The target is a transcriptional antiterminator from Bacillota, or possibly one domain of it. Its site is mostly helical, with hydrophobic side chains interspersed among polar and charged ones, and the binder, a 67-residue miniprotein, laid two helices across it. All structures and binding effects here were computed rather than observed.

Target sequence: MRPLSLELRLQLLQESGQISPEVAELTRWILKRVEERYGIAVTEENGAMFTTHLAVALQRLRSGEAIDQMLAEGLAEVKAYPEEWAFVNEVVAGEAGRRLGVTVPEAEIGFLAAHLITLVRPDGP

Starting binder sequence: SEKIEELKQKIKDILGKMLATSLAIMQTKDKKDFKYLKEAFAEYDEELDETLIELKDQKEKERREAQ

Predicted complex (target, then binder):
């Protein structure tokens, strides 16, 4: 028996000490913005990976442990998806700055954009 | 409890391995390494899900035993 939900997943990540309450709330807010922006339902089936890695990345930013290196070729590949790239820069990084007081380095933007692309493009890039 | 703390540490360890694997994927140019690393990431992801479920079940078990 293995039913999780995105809400239970976030609760368990928070209760296990992987993310703070503020990070969990920001993650929920971002998931709603993804649903609105892309006209999709974000569920455990399609969004478990995105939700987990978004939450943990936000926690890294808050803890000063952000990844800060990515190969230029990898970034170029992700930047070929301008809508997802812009969403992460404008919505995710913007709100992280407002709520958590952090600046999101380009490598973390690339990391999150790659996960977003996978979520919203089920047939692949 | 000691079991819950073990599960929390296991979750932390799995997430650390997934991050390391993700960074290695972003840094490799070799197709053989790329496939291997993606397979490793998927295995860690399955282990993470299983461990989260174990944590849920253990917390439920301890809650029932405390009544």
């Amino acid at each position: 028996m293995r039913p999780l939900s995105l809400e239970l997943r976030l609760q368990l990540l928070q209760e296990s000490g992987q993310i703070s309450p503020e990070v969990a709330e920001l993650t929920r807010w971002i998931l709603k913005r993804v649903e609105e922006r892309y006209g999709i339902a974000v569920t455990e089936e399609n969004g478990a990976m995105f939700t987990t890695h978004l939450a943990v990345a936000l926690q890294r930013l808050r803890s000063g442990e952000a990844i800060d290196q990515m190969l230029a070729e990898g970034l170029a590949e992700v930047k070929a998806y301008p809508e997802e790239w812009a969403f992460v820069n404008e919505v995710v990084a913007g709100e992280a700055g407002r709520r958590l007081g952090v600046t999101v380095p380009e490598a973390e933007i690339g990391f999150l954009a790659a996960h977003l692309i996978t979520l919203v493009r089920p047939d692949g890039p | 409890s000691e079991k819950i703390e073990e599960l929390k540490q296991k979750i932390k360890d799995i997430l650390g391995k997934m991050l390391a694997t993700s960074l290695a994927i972003m840094q490799t140019k070799d197709k053989k390494d790329f496939k291997y690393l993606k397979e490793a990431f998927a295995e860690y992801d399955e282990e993470l899900d299983e461990t989260l479920i174990e944590l849920k079940d253990q917390k439920e078990k301890e809650r029932r035993e405390a009544q």

## Leu55Phe

Leu55, on the binder's second helix, rested against target Leu12. The Leu55Phe mutant's affinity was estimated to be higher than that of the starting design. The ring kept Leu12 and also reached target Glu15 and Ser16, so it probably covered more of that helix. This mutant became the running best.

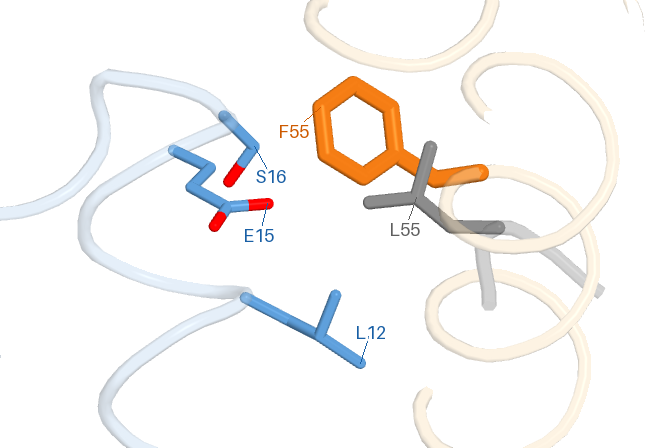
Leu55Phe, with the old side chain gray, the new one orange, and target Leu12, Glu15 and Ser16 blue. These views use one predicted model apiece and draw its polar contacts as dashes; the discussion ignores those that don't recur across predictions.

## Ile11His/Gln27Leu/Leu52Gln

Binder Ile11 touched target Gln18, Gln27 touched target Leu71, and Leu52 lay against target Leu4 and Leu12. With these mutations, predicted binding weakened sharply. No reliable pose emerged, so I can only suspect that a polar glutamine suited the target's leucines poorly.

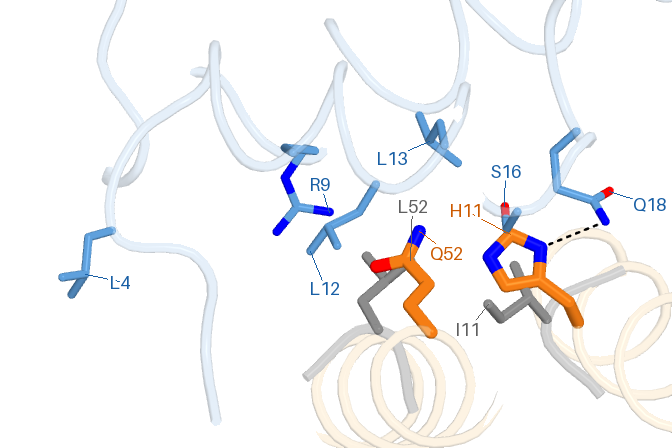
Leu52Gln and Ile11His near target Leu4, Leu12 and Gln18.

## Lys56Ala

Binder Lys56 lay along target Leu8 and Leu12. The modelled complex bearing Lys56Ala was likely about as tight as the running best. Alanine retained only Leu12, suggesting that the Leu8 contact contributed little. Lysine stayed.

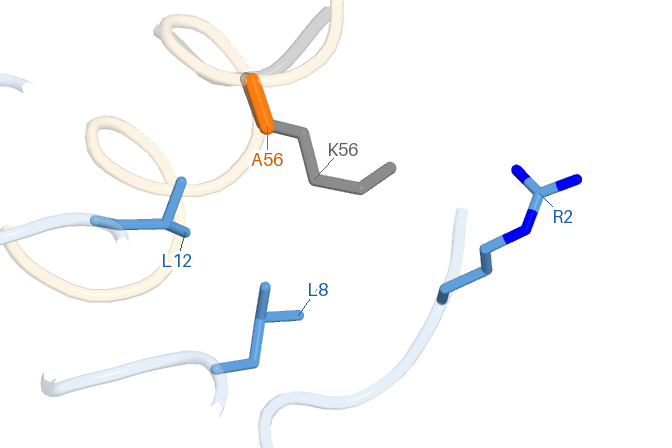
Lys56Ala beside target Arg2, Leu8 and Leu12.

## Ile11Leu

Ile11, on the binder's first helix, leaned on target Gln18. Ile11Leu was predicted to leave binding essentially unchanged and was not kept. Leucine made the same contact, so the branching of the side chain apparently mattered little.

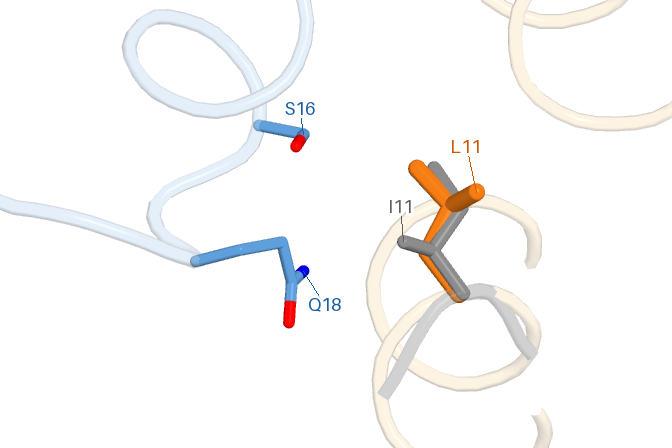
Ile11Leu beside target Ser16 and Gln18.

## Leu15Asn/Glu50Trp/Phe55Leu

Binder Leu15 sat against target Gln18 and Val56, Glu50 had no consistent partner, and Phe55 covered target Leu12, Glu15 and Ser16. When all three were mutated, computed binding went down steeply. The binder could not be placed with confidence. Reverting position 55 presumably surrendered the earlier gain, and asparagine may have been too polar beside Val56.

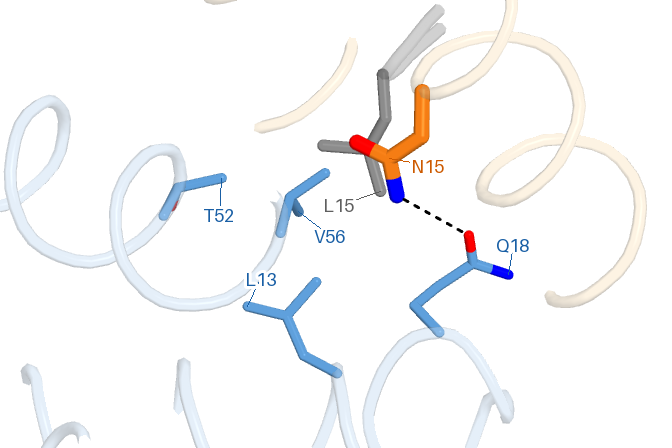
Leu15Asn among target Leu13, Gln18, Thr52 and Val56.

## Lys8His/Asp49Gly/Lys56Asn

Binder Lys8 touched target Ser16 and made a backbone hydrogen bond with target Gln18. Asp49 met the target at Leu4 and formed a salt bridge with its Arg9, while Lys56 lay along its Leu8 and Leu12. This mutant's affinity was estimated to be far lower than that of the running best.

The hydrogen bond and the Leu8 contact disappeared, and Gly49 only grazed its partners, although binder Asp45 took over the bridge to Arg9. Glycine may also have destabilized the helix, but the effects could not be separated.

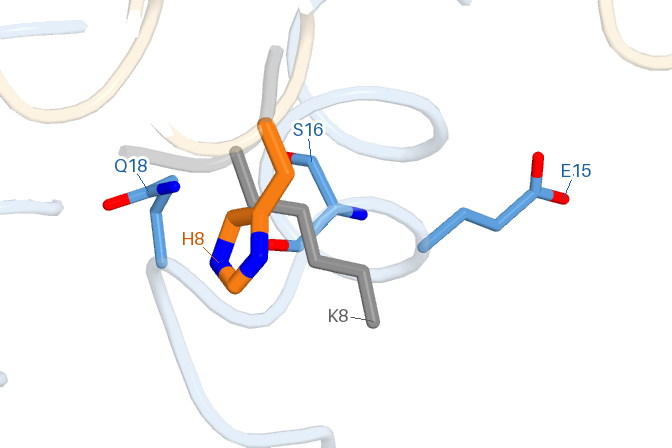
Lys8His beside target Glu15, Ser16 and Gln18.

## Lys12His

Binder Lys12 only brushed target Gln18. With Lys12His, predicted binding held steady, and the running best stood. Histidine made equally little contact, as one would expect at the rim of an interface.

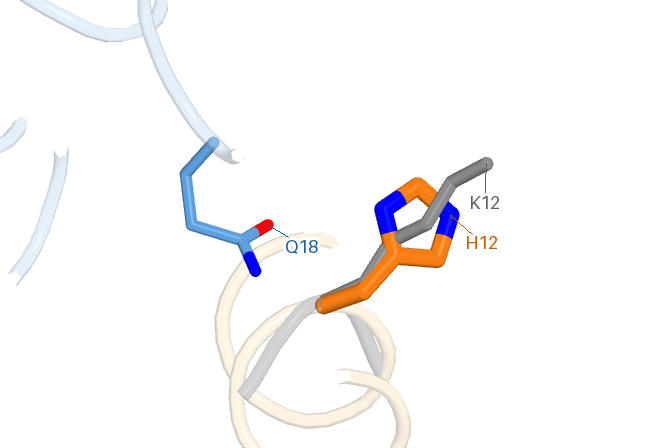
Lys12His next to target Gln18.

## Lys12Ser/Met26Val/Phe55His

Binder Lys12 skimmed target Gln18, Met26 nestled among target Met70, Phe111 and Ala114, and Phe55 spanned target Leu12, Glu15 and Ser16. The modelled mutant complex was likely much looser than the running best.

Val26 kept only Ala114 and His55 only Ser16, while Ser12 remained peripheral. Salt bridges to target Glu73 and Glu15 also went. Reduced hydrophobic packing on both binder helices probably outweighed new contacts with target Arg9, Ile67 and His115.

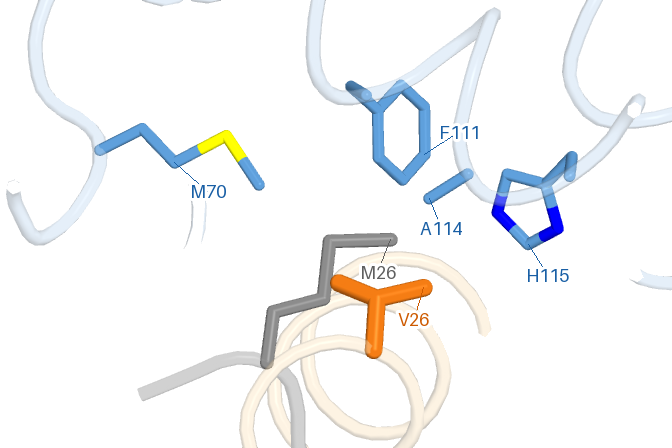
Met26Val among target Met70, Phe111, Ala114 and His115.

## Leu15Phe

Leu15, midway along the binder's first helix, fitted against target Gln18 and Val56. Leu15Phe was predicted to weaken binding greatly. The ring kept both partners and added target Leu13, so the contacts alone did not explain the loss. My inference is that the space was too tight or poorly shaped for a rigid ring.

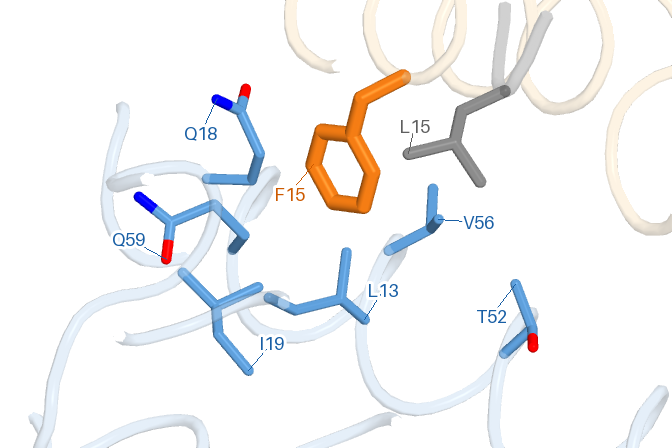
Leu15Phe among target Leu13, Gln18 and Val56.

## Leu15Met/Ser22Pro/Phe55Ile

Binder Leu15 contacted target Gln18 and Val56, Ser22 lightly touched target His53, Phe111 and His115, and Phe55 covered target Leu12, Glu15 and Ser16. When these were replaced, computed binding fell a long way.

The binder shifted, bringing Met15 against target Thr52, His53 and Val56, and Pro22 against target Ala114, His115 and Thr118. Ile55 held only Ser16, and binder Lys8 lost its hydrogen bond. Proline may have distorted the first helix, though it was never tested alone.

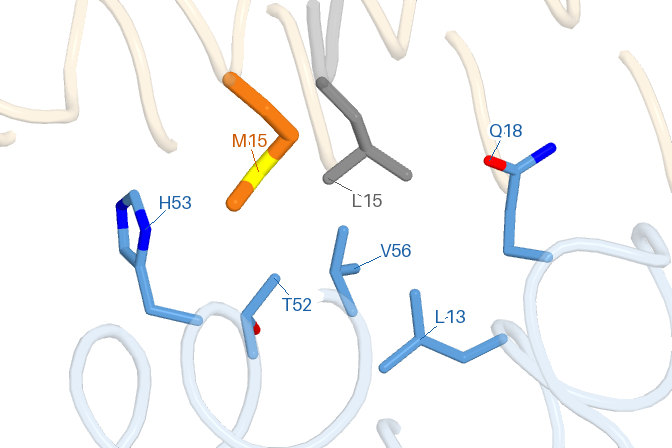
Leu15Met near target Gln18, Thr52, His53 and Val56.

## Phe41Leu

Phe41, on the binder's second helix, pressed against target Met49 and His53. The Phe41Leu mutant's affinity was estimated to be higher than that of the running best. Leucine touched only Met49, so added contact was not the explanation; perhaps the ring had fitted awkwardly. Phe41Leu joined Leu55Phe in the running best.

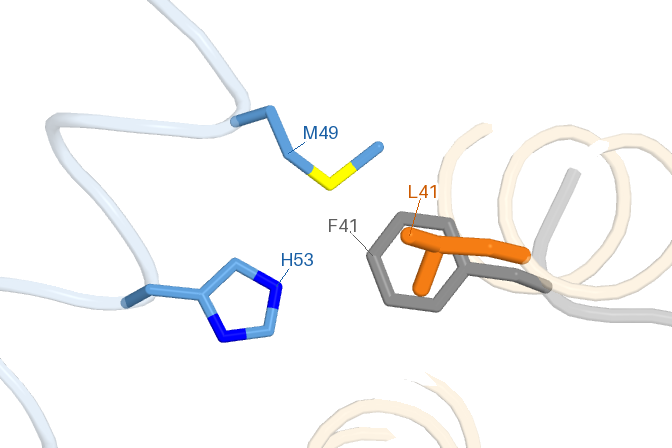
Phe41Leu beside target Met49 and His53.

## Lys12Arg/Met26Gly/Asp49Met

Binder Lys12 grazed target Gln18, and Met26 contacted target Met70, Phe111 and Ala114. Asp49 touched target Leu4 and paired with its Arg9, close to the like charge of its Glu44. With these mutations, predicted binding held about level, and none was kept.

Arg12 stayed peripheral, and Gly26 merely brushed target Leu71. The binder's new Met49 lay against target Leu4, Leu8 and Arg9, while its Asp45 picked up the salt bridge. These gains may have offset losses at binder positions 26, 55 and 59.

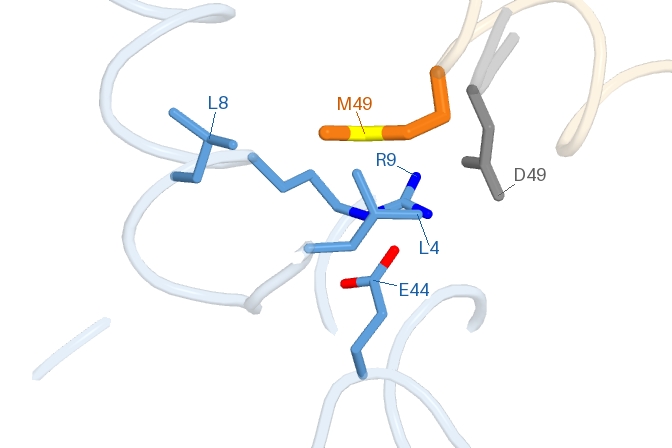
Asp49Met among target Leu4, Leu8, Arg9 and Glu44.

## Leu19Phe/Thr28Ser/Asp45Ser

Binder Leu19 touched target Arg60 and Phe111, Thr28 sat in the loop without a lasting contact, and Asp45 rested on target Met49. The modelled complex was likely no tighter or looser than the running best, which was retained. Phe19 added target Ile67, but binder Leu23 lost Phe111 and Ser45 scarcely reached Met49, so the changes may have cancelled.

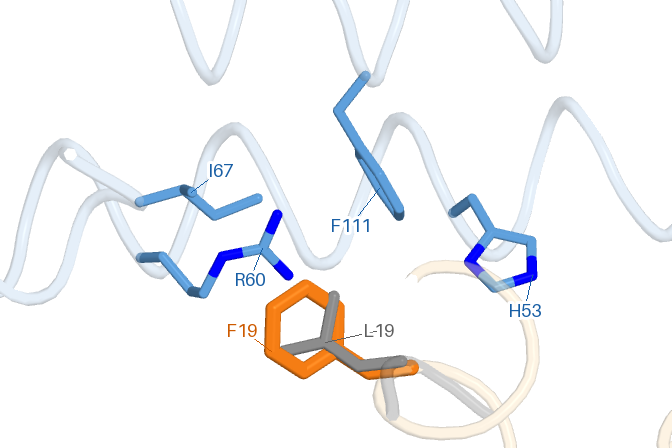
Leu19Phe among target His53, Arg60, Ile67 and Phe111.

## Phe34Lys/Leu41Arg/Asp45Ser

On the binder's second helix, Phe34 had no stable target partner, while Leu41 and Asp45 both touched target Met49. When all three were mutated, computed binding went up, giving a new running best.

Lys34 just reached target Glu77, Arg41 kept the Met49 contact, and Ser45 largely withdrew from it. The added positive charge may have suited nearby acidic target residues, but no new salt bridge appeared, and no single mutation could be credited.

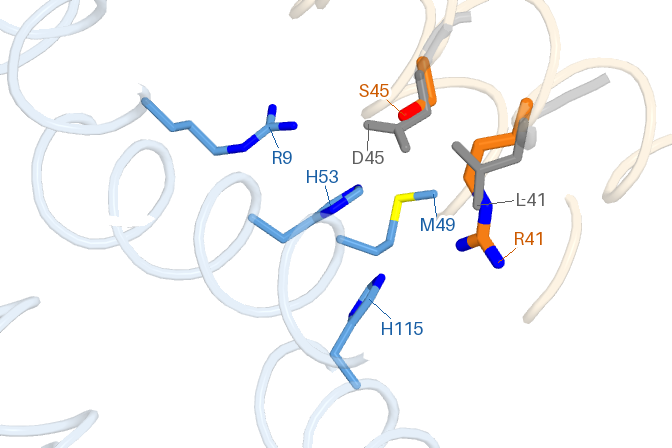
Leu41Arg and Asp45Ser near target Arg9, Met49, His53 and His115.

## Lys29Tyr

Lys29, in the binder's loop, now made only glancing contact with target Glu73. Lys29Tyr was predicted to leave binding much the same and was not carried forward. Tyrosine hydrogen-bonded to the Glu73 backbone, perhaps gaining little over the water it displaced.

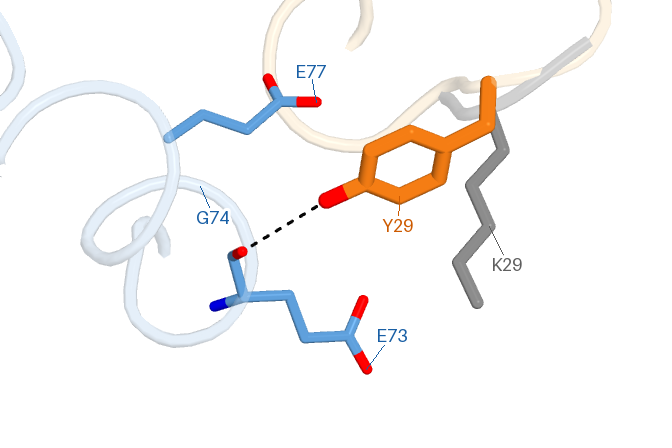
Lys29Tyr beside target Glu73, Gly74 and Glu77.

## Leu19Gln

Binder Leu19 lay against target Arg60 and Phe111. The Leu19Gln mutant's affinity was estimated to be close to that of the running best, so leucine stayed. Glutamine hydrogen-bonded to Arg60 and touched target His53, Val56 and Phe111, while binder Ser22 gained a hydrogen bond to target His115. Those bonds may just have repaid the cost of burying an amide.

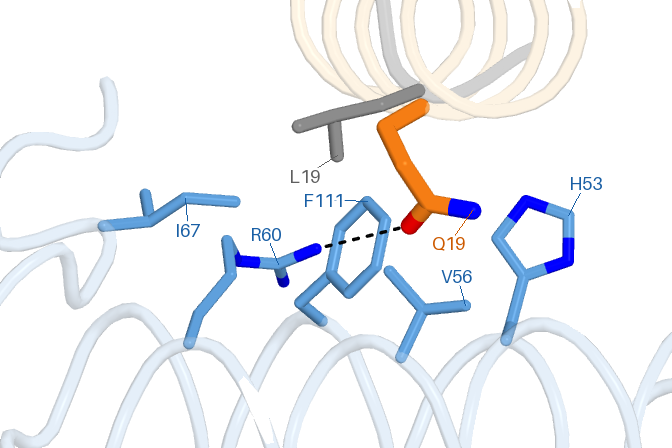
Leu19Gln among target His53, Val56, Arg60 and Phe111.

## The best design and what the target favors

The best design carried Phe34Lys/Phe41Arg/Asp45Ser/Leu55Phe relative to the start. It was predicted to bind far better than the starting binder, with a confidently modelled interface.

Final binder sequence: SEKIEELKQKIKDILGKMLATSLAIMQTKDKKDKKYLKEARAEYSEELDETLIEFKDQKEKERREAQ

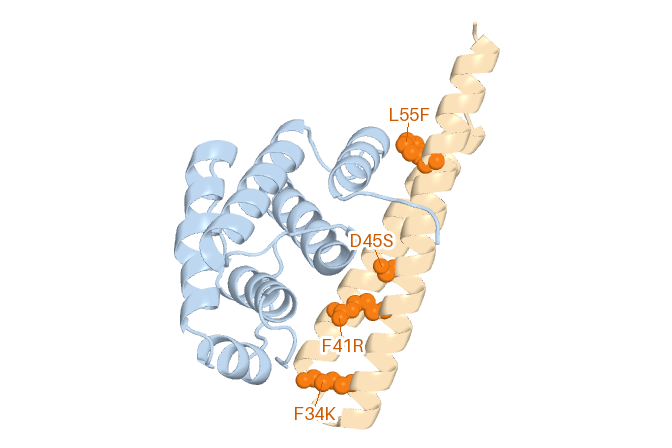
The whole final complex, with the target pale blue, the binder pale orange, and side chains that differ from the start as orange spheres.

On the binder's first helix, Lys8, Ile11 and Leu15 gathered around target Gln18, while Leu19, Ser22, Leu23 and Met26 surrounded target Phe111. On the second, Leu52, Ile53, Phe55 and Lys56 covered the target's N-terminal leucines, and Asp49, Asp57 and Lys59 formed salt bridges with target Arg9, Arg2 and Glu15, respectively.

In the binder, the predictions favored phenylalanine at 55 and leucine at 15. At 41 they preferred leucine to phenylalanine, and arginine did better still when accompanied by Lys34 and Ser45. Positions 11, 12, 19, 29 and 56 each tolerated a single substitution without predicted gain, even where it added a hydrogen bond. The clearest thing to avoid was phenylalanine at 15. With less certainty, since they came only in combinations, the predictions also disfavored polar residues at 15, 52 and 55, proline at 22, and loss of the backbone hydrogen bond at 8.